Mutating a nanobody against a DUF4326 domain-containing protein

The starting design was a nanobody that sat against its target, a DUF4326 domain-containing protein, mainly through a long, acidic CDR3 loop. Every complex described here was modeled, and every binding outcome was predicted from those models rather than measured.

Target sequence: MAQRVKVEGDRYHGHVPEGATYVGRAAPGLKASPYNSPHSVGGKGCRTCGGRVHERSEVIELYRAHLREHPELVERARQELAGQDLACWCKPDQECHADVLLAVVAGQEP

Starting nanobody: QWQLVESGGGLVQAGGSLRLSCTASGFTFSSYPMGWYRQTAGNEREWVAAILTDGTTLYADSVKGRFTISRDNAKNTVYLQMNSLKPEDTAVYYCAAETLEPNDDDDDDEYWGQGTPVTVSS

Computed backbone of the complex, before any changes:
């Protein structure tokens, strides 16, 4: 069963675990994934939403909406990410966009 | 409110040089690693260089030996000196304030400016 895994190390010494596909933002040594989230949690405000402040559950729903608006991205994800662990920087005990991707790749609708 | 404003981009012939600047406000500049990223039309953003709070510098392989990152904490400014420019360096360049422990869905992991375009003609 494919799992979400955390990139090992810090931002400047990050290592994607063997066999996992990176789905996060651009970072040293890591190209931005086409699957990264365009939305953000936090008091600085979401740049995509004109600075609106989002809670985490809202950002996750915005990511689902993003996937619904881009069915070609969903089809690409199902082809490319099938059976693969997905790597990102998110803390293991927080829900993030990679959890949505895992479910969508497994056949759930966004 | 955090702000990062990039400047210094422009049109330059291959082999030429440009110096990019990024001025920060609204946060304690000296407490954050700073990075430069670039993006060409139709492609994903890619990392170019970083300078850490202790002065350590890091570079993407494609720019090592040609680009130099530096910072002036008194001016809240990070610089990217770009020498021996090539057409493949053509991109919009963004600076970023970052953290050592990223979180992809949080705004606390990084913050970007509006970008400064660089065009390198052959």
């Amino acid at each position: 069963m494919a799992q979400r895994v955390k990139v090992e190390g810090d931002r400047y010494h990050g290592h994607v675990p063997e066999g996992a596909t990176y789905v996060g933002r651009a970072a040293p040594g890591l190209k931005a994934s086409p699957y990264n989230s365009p939305h953000s949690v936090g008091g600085k405000g979401c740049r995509t939403c004109g600075g609106r402040v989002h809670e985490r559950s809202e950002v996750i729903e915005l990511y689902r909406a993003h996937l619904r608006e881009h069915p070609e991205l969903v089809e690409r994800a199902r082809q490319e990410l099938a059976g693969q662990d997905l790597a990102c920087w998110c803390k293991p005990d927080q829900e993030c966009h990679a959890d949505v991707l895992l479910a969508v790749v497994a056949g759930q609708e966004p | 409110q955090w702000q990062l404003v990039e400047s210094g981009g422009g049109l330059v012939q291959a082999g030429g040089s440009l110096r990019l600047s990024c001025t920060a406000s609204g946060f304690t500049f000296s407490s954050y690693p700073m990075g430069w990223y670039r993006q060409t039309a139709g492609n994903e953003r890619e990392w170019v260089a970083a300078i850490l709070t202790d002065g350590t510098t890091l570079y993407a392989d494609s720019v090592k030996g040609r680009f130099t990152i530096s910072r002036d904490n008194a001016k809240n400014t990070v610089y990217l000196q770009m020498n021996s420019l090539k057409p493949e360096d053509t991109a919009v360049y963004y600076c970023a304030a970052e953290t050592l422990e990223p979180n992809d869905d949080d705004d606390d992991d990084e913050y970007w400016g509006q970008g400064t375009p660089v065009t390198v003609s052959s």

Numbering is sequential along each chain, not by an antibody scheme. The nanobody's P33, A50, L52 and L58 gathered around target Y12, while the start of CDR3 ran alongside target R11. Further along that loop, a string of aspartates reached target R25, R56, W89, H97 and the V41 to G45 loop. Each variant was made from, and compared with, the best design so far, called the incumbent.

L52->Y in CDR2 with E98->Q in CDR3 was predicted to diminish binding sharply. Both original residues had touched target Y12, with E98 hydrogen-bonding to it and lying against target R11. The variant could not be placed reliably, so crowding by the new ring and loss of charge beside the arginine were only possible explanations.

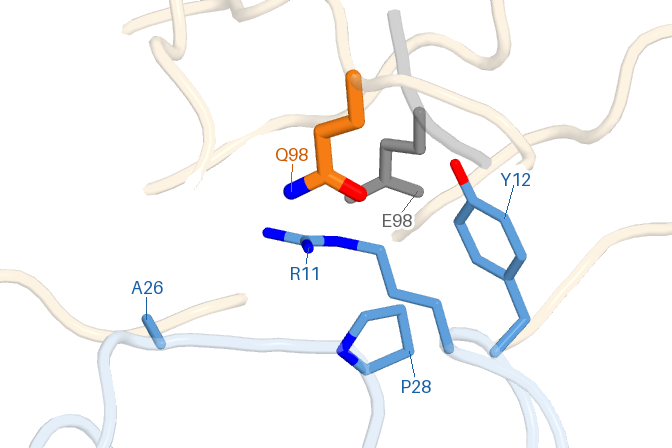
E98->Q is shown with the old side chain in gray, the new one in orange, and target R11, Y12, A26 and P28 in blue. Dashes in these pictures mark polar contacts in a single prediction; the text goes by what most predictions agree on, which may be fewer bonds.

The combination of L58->N, L100->E, P102->I and D107->E was strongly disfavored by the calculation. No dependable pose emerged. Two leucines that had flanked target Y12 became polar, which may have stripped the ring of hydrophobic cover, but the four mutations could not be judged separately.

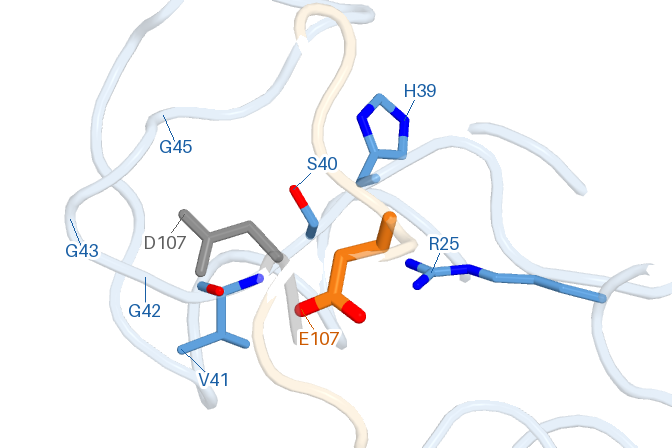
D107->E is shown near target V41, G42, G43 and G45, with the variant laid onto the earlier pose.

With L58->Y, P102->I, D105->L and D107->E, predicted binding was essentially unchanged. Y58 added a hydrogen bond to target H13, and I102 reached target R25. L105 gave up hydrogen bonds to target H97 while meeting target R56 and V59, and E107 lost the bond to the backbone of target G45. Gains and losses may have canceled, and the starting design stayed the incumbent.

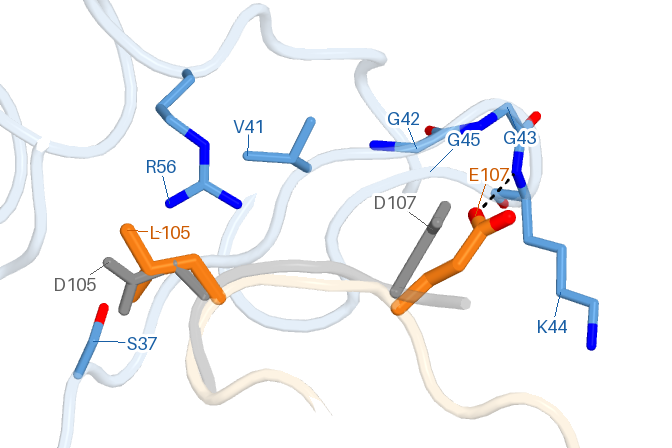
D105->L and D107->E appear with target S37, V41 to G45, and R56.

Y111->K, at the end of CDR3, also left predicted binding about level and was not kept. The tyrosine had rested against target K44, and its replacement put two positive charges close together. Flexible lysines can often avoid each other, which might explain the tolerance.

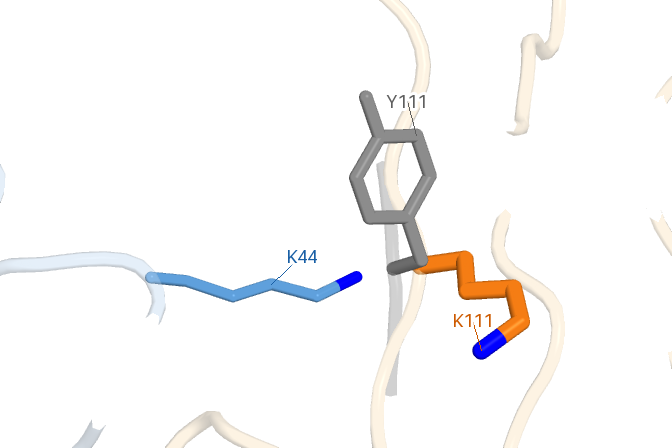
Y111->K is shown beside target K44, with the old binder laid onto the new pose.

The CDR3 pair E98->M and D109->W underperformed badly in silico, yielding no trustworthy pose. Methionine could not reproduce the carboxylate's hydrogen bond to target Y12, and both mutations removed negative charge near target R11. Both replacements of E98 had now accompanied a large loss, suggesting that the glutamate mattered, although neither was made alone.

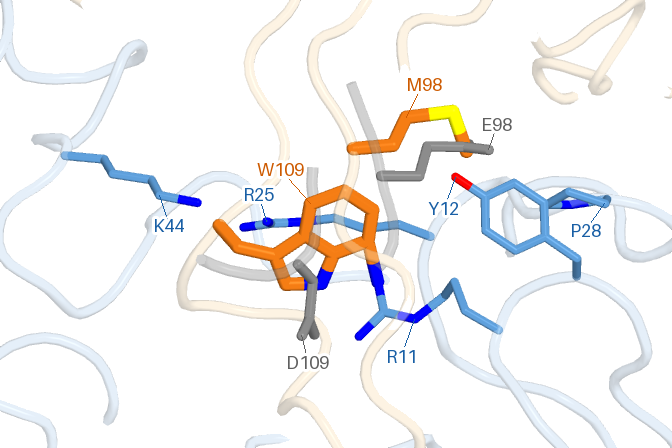
E98->M and D109->W appear with target R11, Y12, R25 and K44.

L100->T with Y111->P made no appreciable difference to the prediction, and the incumbent stood. T100 lost contact with target D10 but still touched target Y12 and kept the backbone hydrogen bond to target R11, which needs no particular side chain. P111 let go of target K44, again suggesting that this contact was dispensable.

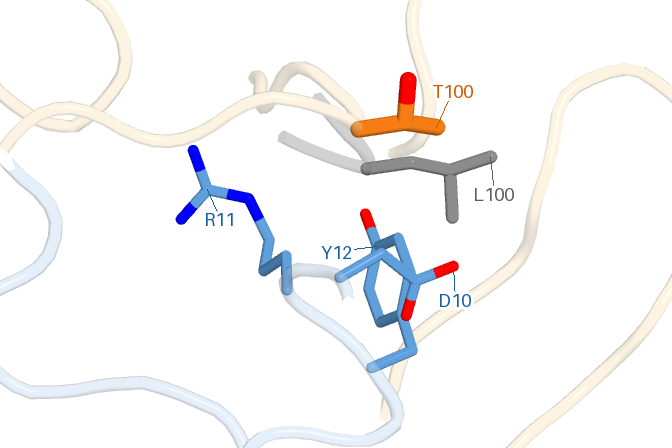
L100->T is shown with target D10, R11 and Y12.

In CDR2, A50->W with L58->M was predicted to diminish binding greatly. Both positions had bordered target Y12. Tryptophan may not have fitted where alanine's methyl group sat, though without a reliable pose this remained an inference.

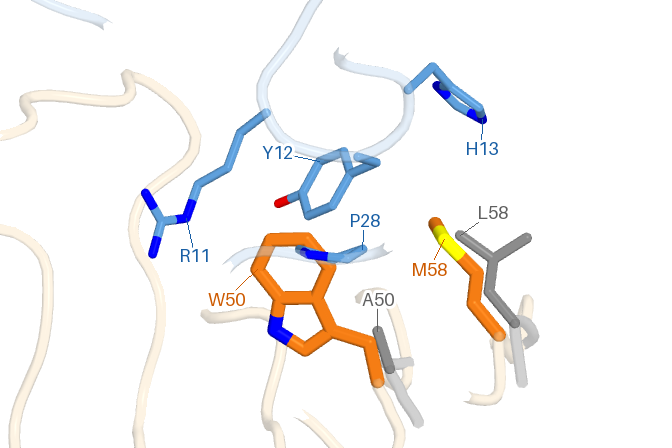
A50->W and L58->M appear with target R11, Y12, H13 and P28.

D105->L alone, in the middle of CDR3, was predicted to boost binding and became the incumbent. The aspartate had hydrogen-bonded to target H97 and touched target C90 and C96. Leucine kept the backbone bond to target V41 and settled against target R56, V59 and H97, while the nanobody's N103 gained a hydrogen bond to target R56. Burying a carboxylate means stripping away its water, so this partly nonpolar site plausibly suited leucine better despite the lost bonds.

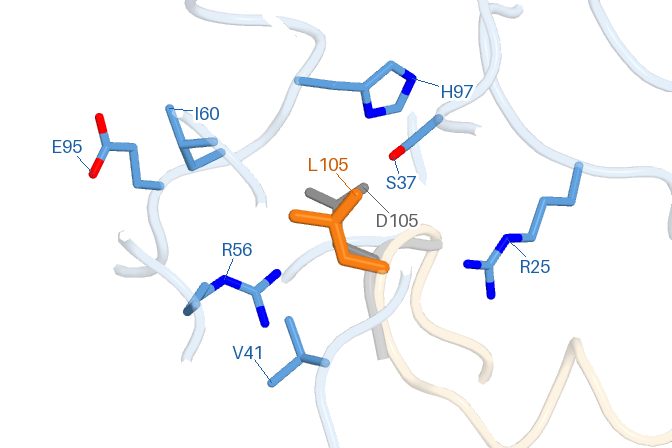
D105->L is shown among target V41, R56, I60 and H97.

Adding L100->G, P102->I, D107->E and E110->P was disfavored by the calculation. Glycine gave up leucine's contacts with target D10 and Y12, and the nanobody's E98 lost its hydrogen bond to that tyrosine. Proline removed the salt bridge that E110 made with target R25 in this incumbent. These losses apparently outweighed a new salt bridge from the nanobody's E101 to target K91.

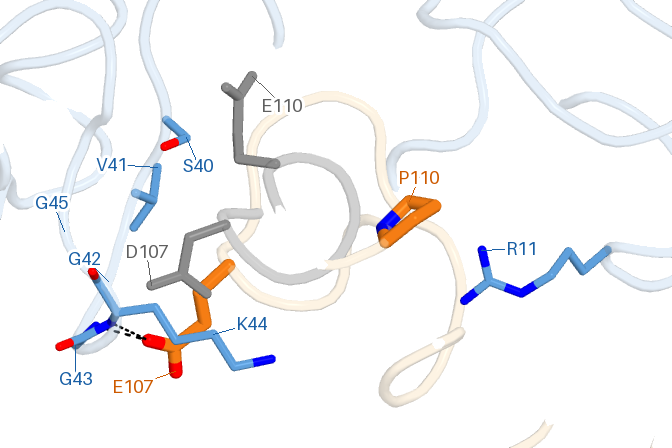
D107->E and E110->P appear with target R11 and S40 to G45.

A variant carrying L52->E, L100->N, P102->Y and D106->E underperformed by a wide margin in silico. It put polar groups beside target Y12, placed a large ring where proline had met target R11 and W89, and lengthened the acid paired with target R56. The model found no convincing arrangement, leaving the cause unresolved.

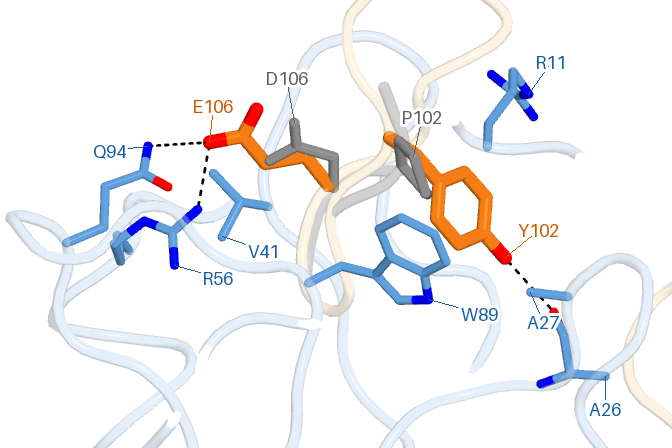
D106->E and P102->Y are shown with target R11, V41, R56 and W89.

P102->Q with L105->W was predicted to diminish binding. Q102 gained a hydrogen bond to target R11, and W105 spread to target S37, I60 and C96 but left target R56. Meanwhile the nanobody's N103 lost its hydrogen bonds to target R56 and Q94. The larger side chains may have won their contacts at a neighbor's expense.

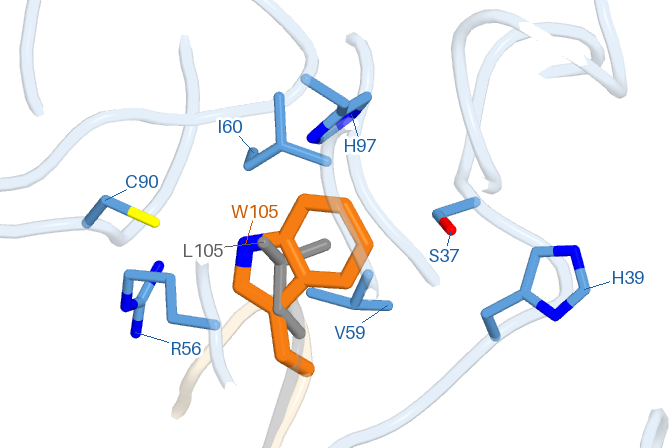
L105->W is shown among target S37, R56, V59, I60 and H97.

Together, S31->D, P102->I, D109->N and E110->F were favored by the calculation, and all four were carried forward. Position 31 in CDR1 had no steady contact before or after, and I102 met target R11 and W89 as proline had. Positions 109 and 110 lost salt bridges to target R11 and R25, respectively, although F110 now leaned on target R11 and the nanobody's E101 paired with target K91. This mixed exchange did not clearly explain the gain.

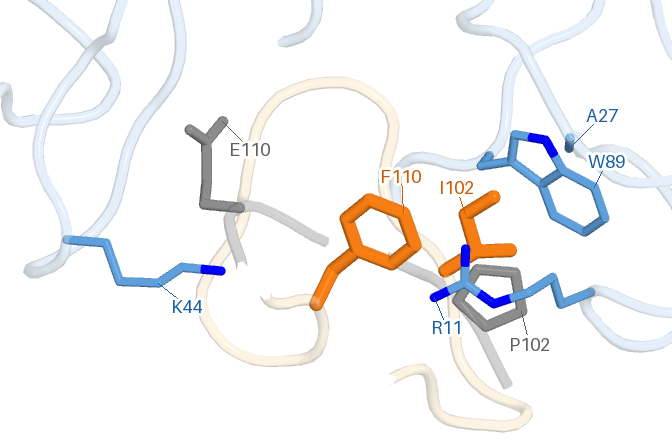
E110->F and P102->I appear with target R11, K44 and W89, with the old binder laid onto the new pose.

The set A50->P, T99->V, I102->L and D104->S was heavily disfavored, and its position on the target was uncertain. D104 had hydrogen-bonded to the backbone of target R25, W89 and C90, a network that the shorter serine was unlikely to maintain. Proline might also have distorted CDR2 beside target Y12.

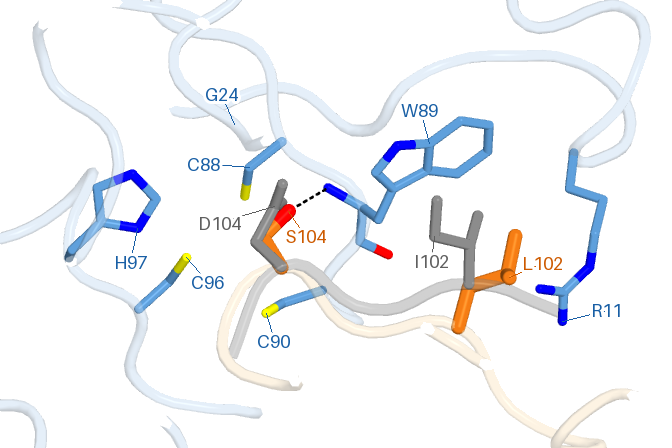
D104->S and I102->L are shown with target R11, G24, W89, C90 and H97.

T53->S with F110->E was predicted to boost binding greatly, making a new incumbent. Position 53 in CDR2 made no lasting contact in either form. The restored glutamate kept phenylalanine's contacts with target R11 and K44 and added salt bridges to target R11 and R25. Pairing one acid with both arginines was the likelier explanation, though an indirect effect of S53 could not be excluded.

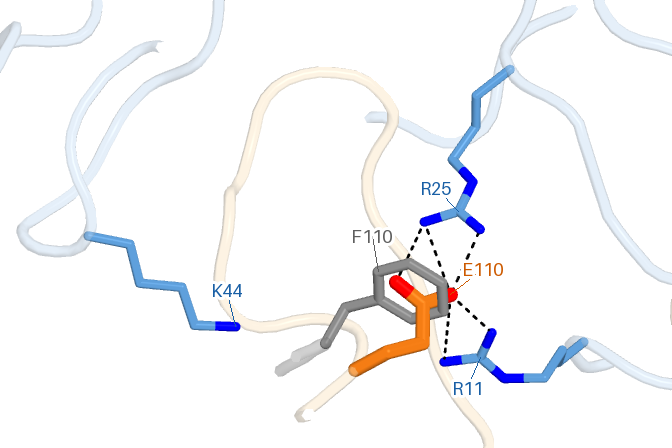
F110->E is shown with target R11, R25 and K44.

Combining D104->Y, L105->F, D106->N and E110->A gave a variant that severely underperformed in silico. The pose shifted, Y104 lost the aspartate's hydrogen bonds, and N106 and A110 gave up the salt bridges to target R56, R11 and R25. F105 made broad contact, including with target V59 and I60, but that apparently could not make up for the missing acids.

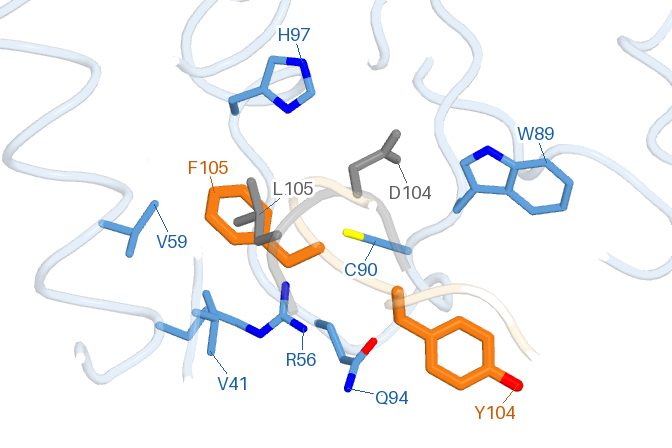
L105->F and D104->Y appear with target R56, V59, W89, C90 and H97.

A50->W with D107->I was strongly disfavored, and no credible complex resulted. D107 had hydrogen-bonded to the backbone of target G43 and K44, which a hydrocarbon side chain cannot do. Tryptophan at position 50 had again accompanied a steep loss, consistent with limited room beside target Y12.

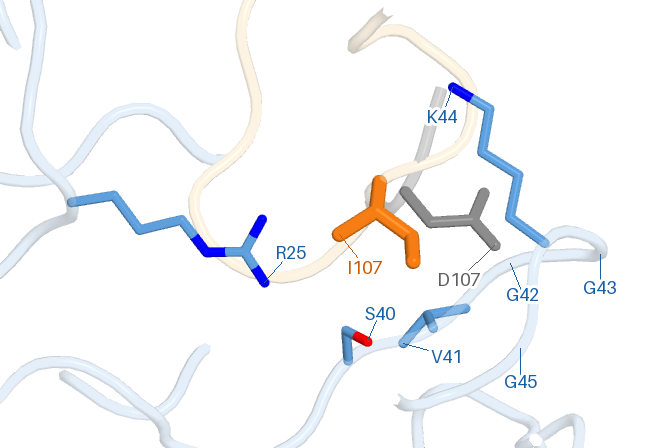
D107->I is shown with target R25 and S40 to G45.

The reversions I102->P and L105->D were predicted to diminish binding steeply. Proline retained the contacts with target R11 and W89. Aspartate recovered its hydrogen bonds to target H97 but left target R56 and V59, and the nanobody's N103 lost its bond to that arginine. This mirrored the isolated D105->L result, although position 102 may have contributed.

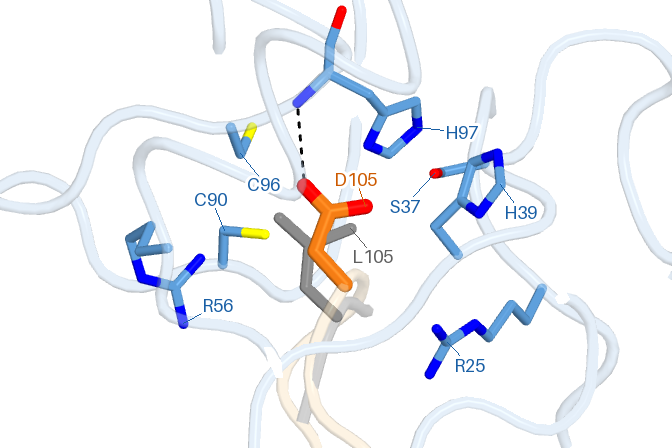
L105->D is shown among target R56, C90, C96 and H97.

L58->F with D104->L fell far short of the incumbent in silico. F58 kept target Y12 but lost target H13. L104 made only a hydrogen bond from its own backbone to target R25, forfeiting the aspartate's network. Unlike its neighbor at 105, this aspartate seemed poorly replaced by leucine, though the mutation was not isolated.

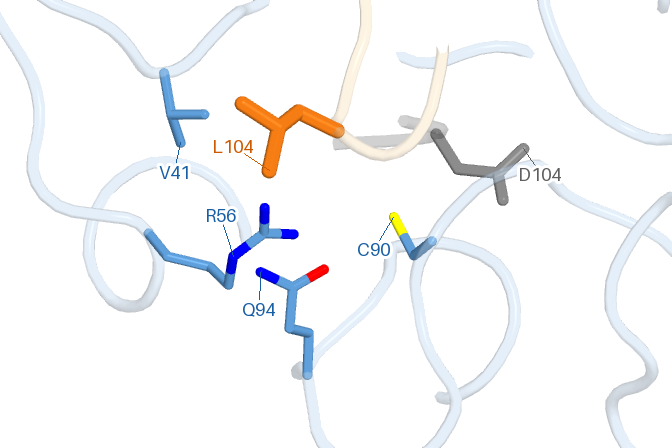
D104->L appears with target V41, R56, C90 and Q94, with the old binder laid onto the new pose.

The best design overall was the incumbent produced by T53->S and F110->E. It differed from the start by S31->D, T53->S, P102->I, D105->L and D109->N, had a confidently modeled interface, and far outperformed the starting design in silico.

Final nanobody: QWQLVESGGGLVQAGGSLRLSCTASGFTFSDYPMGWYRQTAGNEREWVAAILSDGTTLYADSVKGRFTISRDNAKNTVYLQMNSLKPEDTAVYYCAAETLEINDLDDDNEYWGQGTPVTVSS

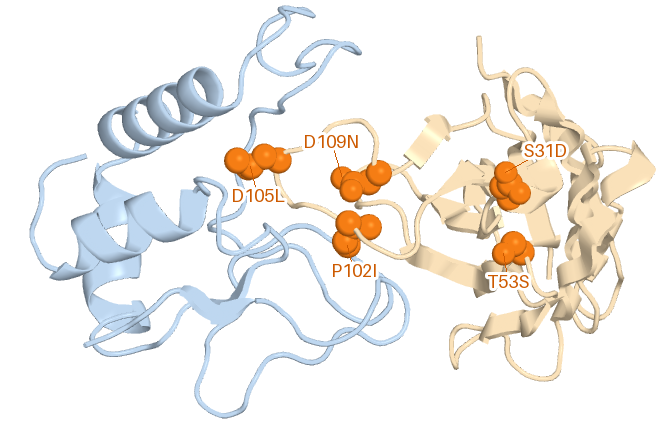
The whole final complex is shown with the target in pale blue, the binder in pale orange, and side chains that differ from the start as orange spheres.

Against this target, the predictions favored an acidic CDR3 interrupted by a medium-sized hydrophobic side chain. Leucine at 105, against target R56 and V59, was the only gain traced to a single mutation, and variants with aromatics there lost ground. The best design kept aspartates at 104 and 107 to hydrogen-bond with the target's backbone, D106 to pair with target R56, and E110 to bridge target R11 and R25. Around target Y12, the predictions favored a small A50, nonpolar L52 and L58, and a hydrogen-bonding E98. Isoleucine fitted at 102, threonine was tolerated at 100, and position 111 was permissive.

The predictions argued against bulk at 50, small polar or charged residues in place of the CDR2 leucines, and removal of the acids at 98, 104 or 110. Those cautions came from variants with several mutations, so they were less certain than the preference for leucine over aspartate at 105.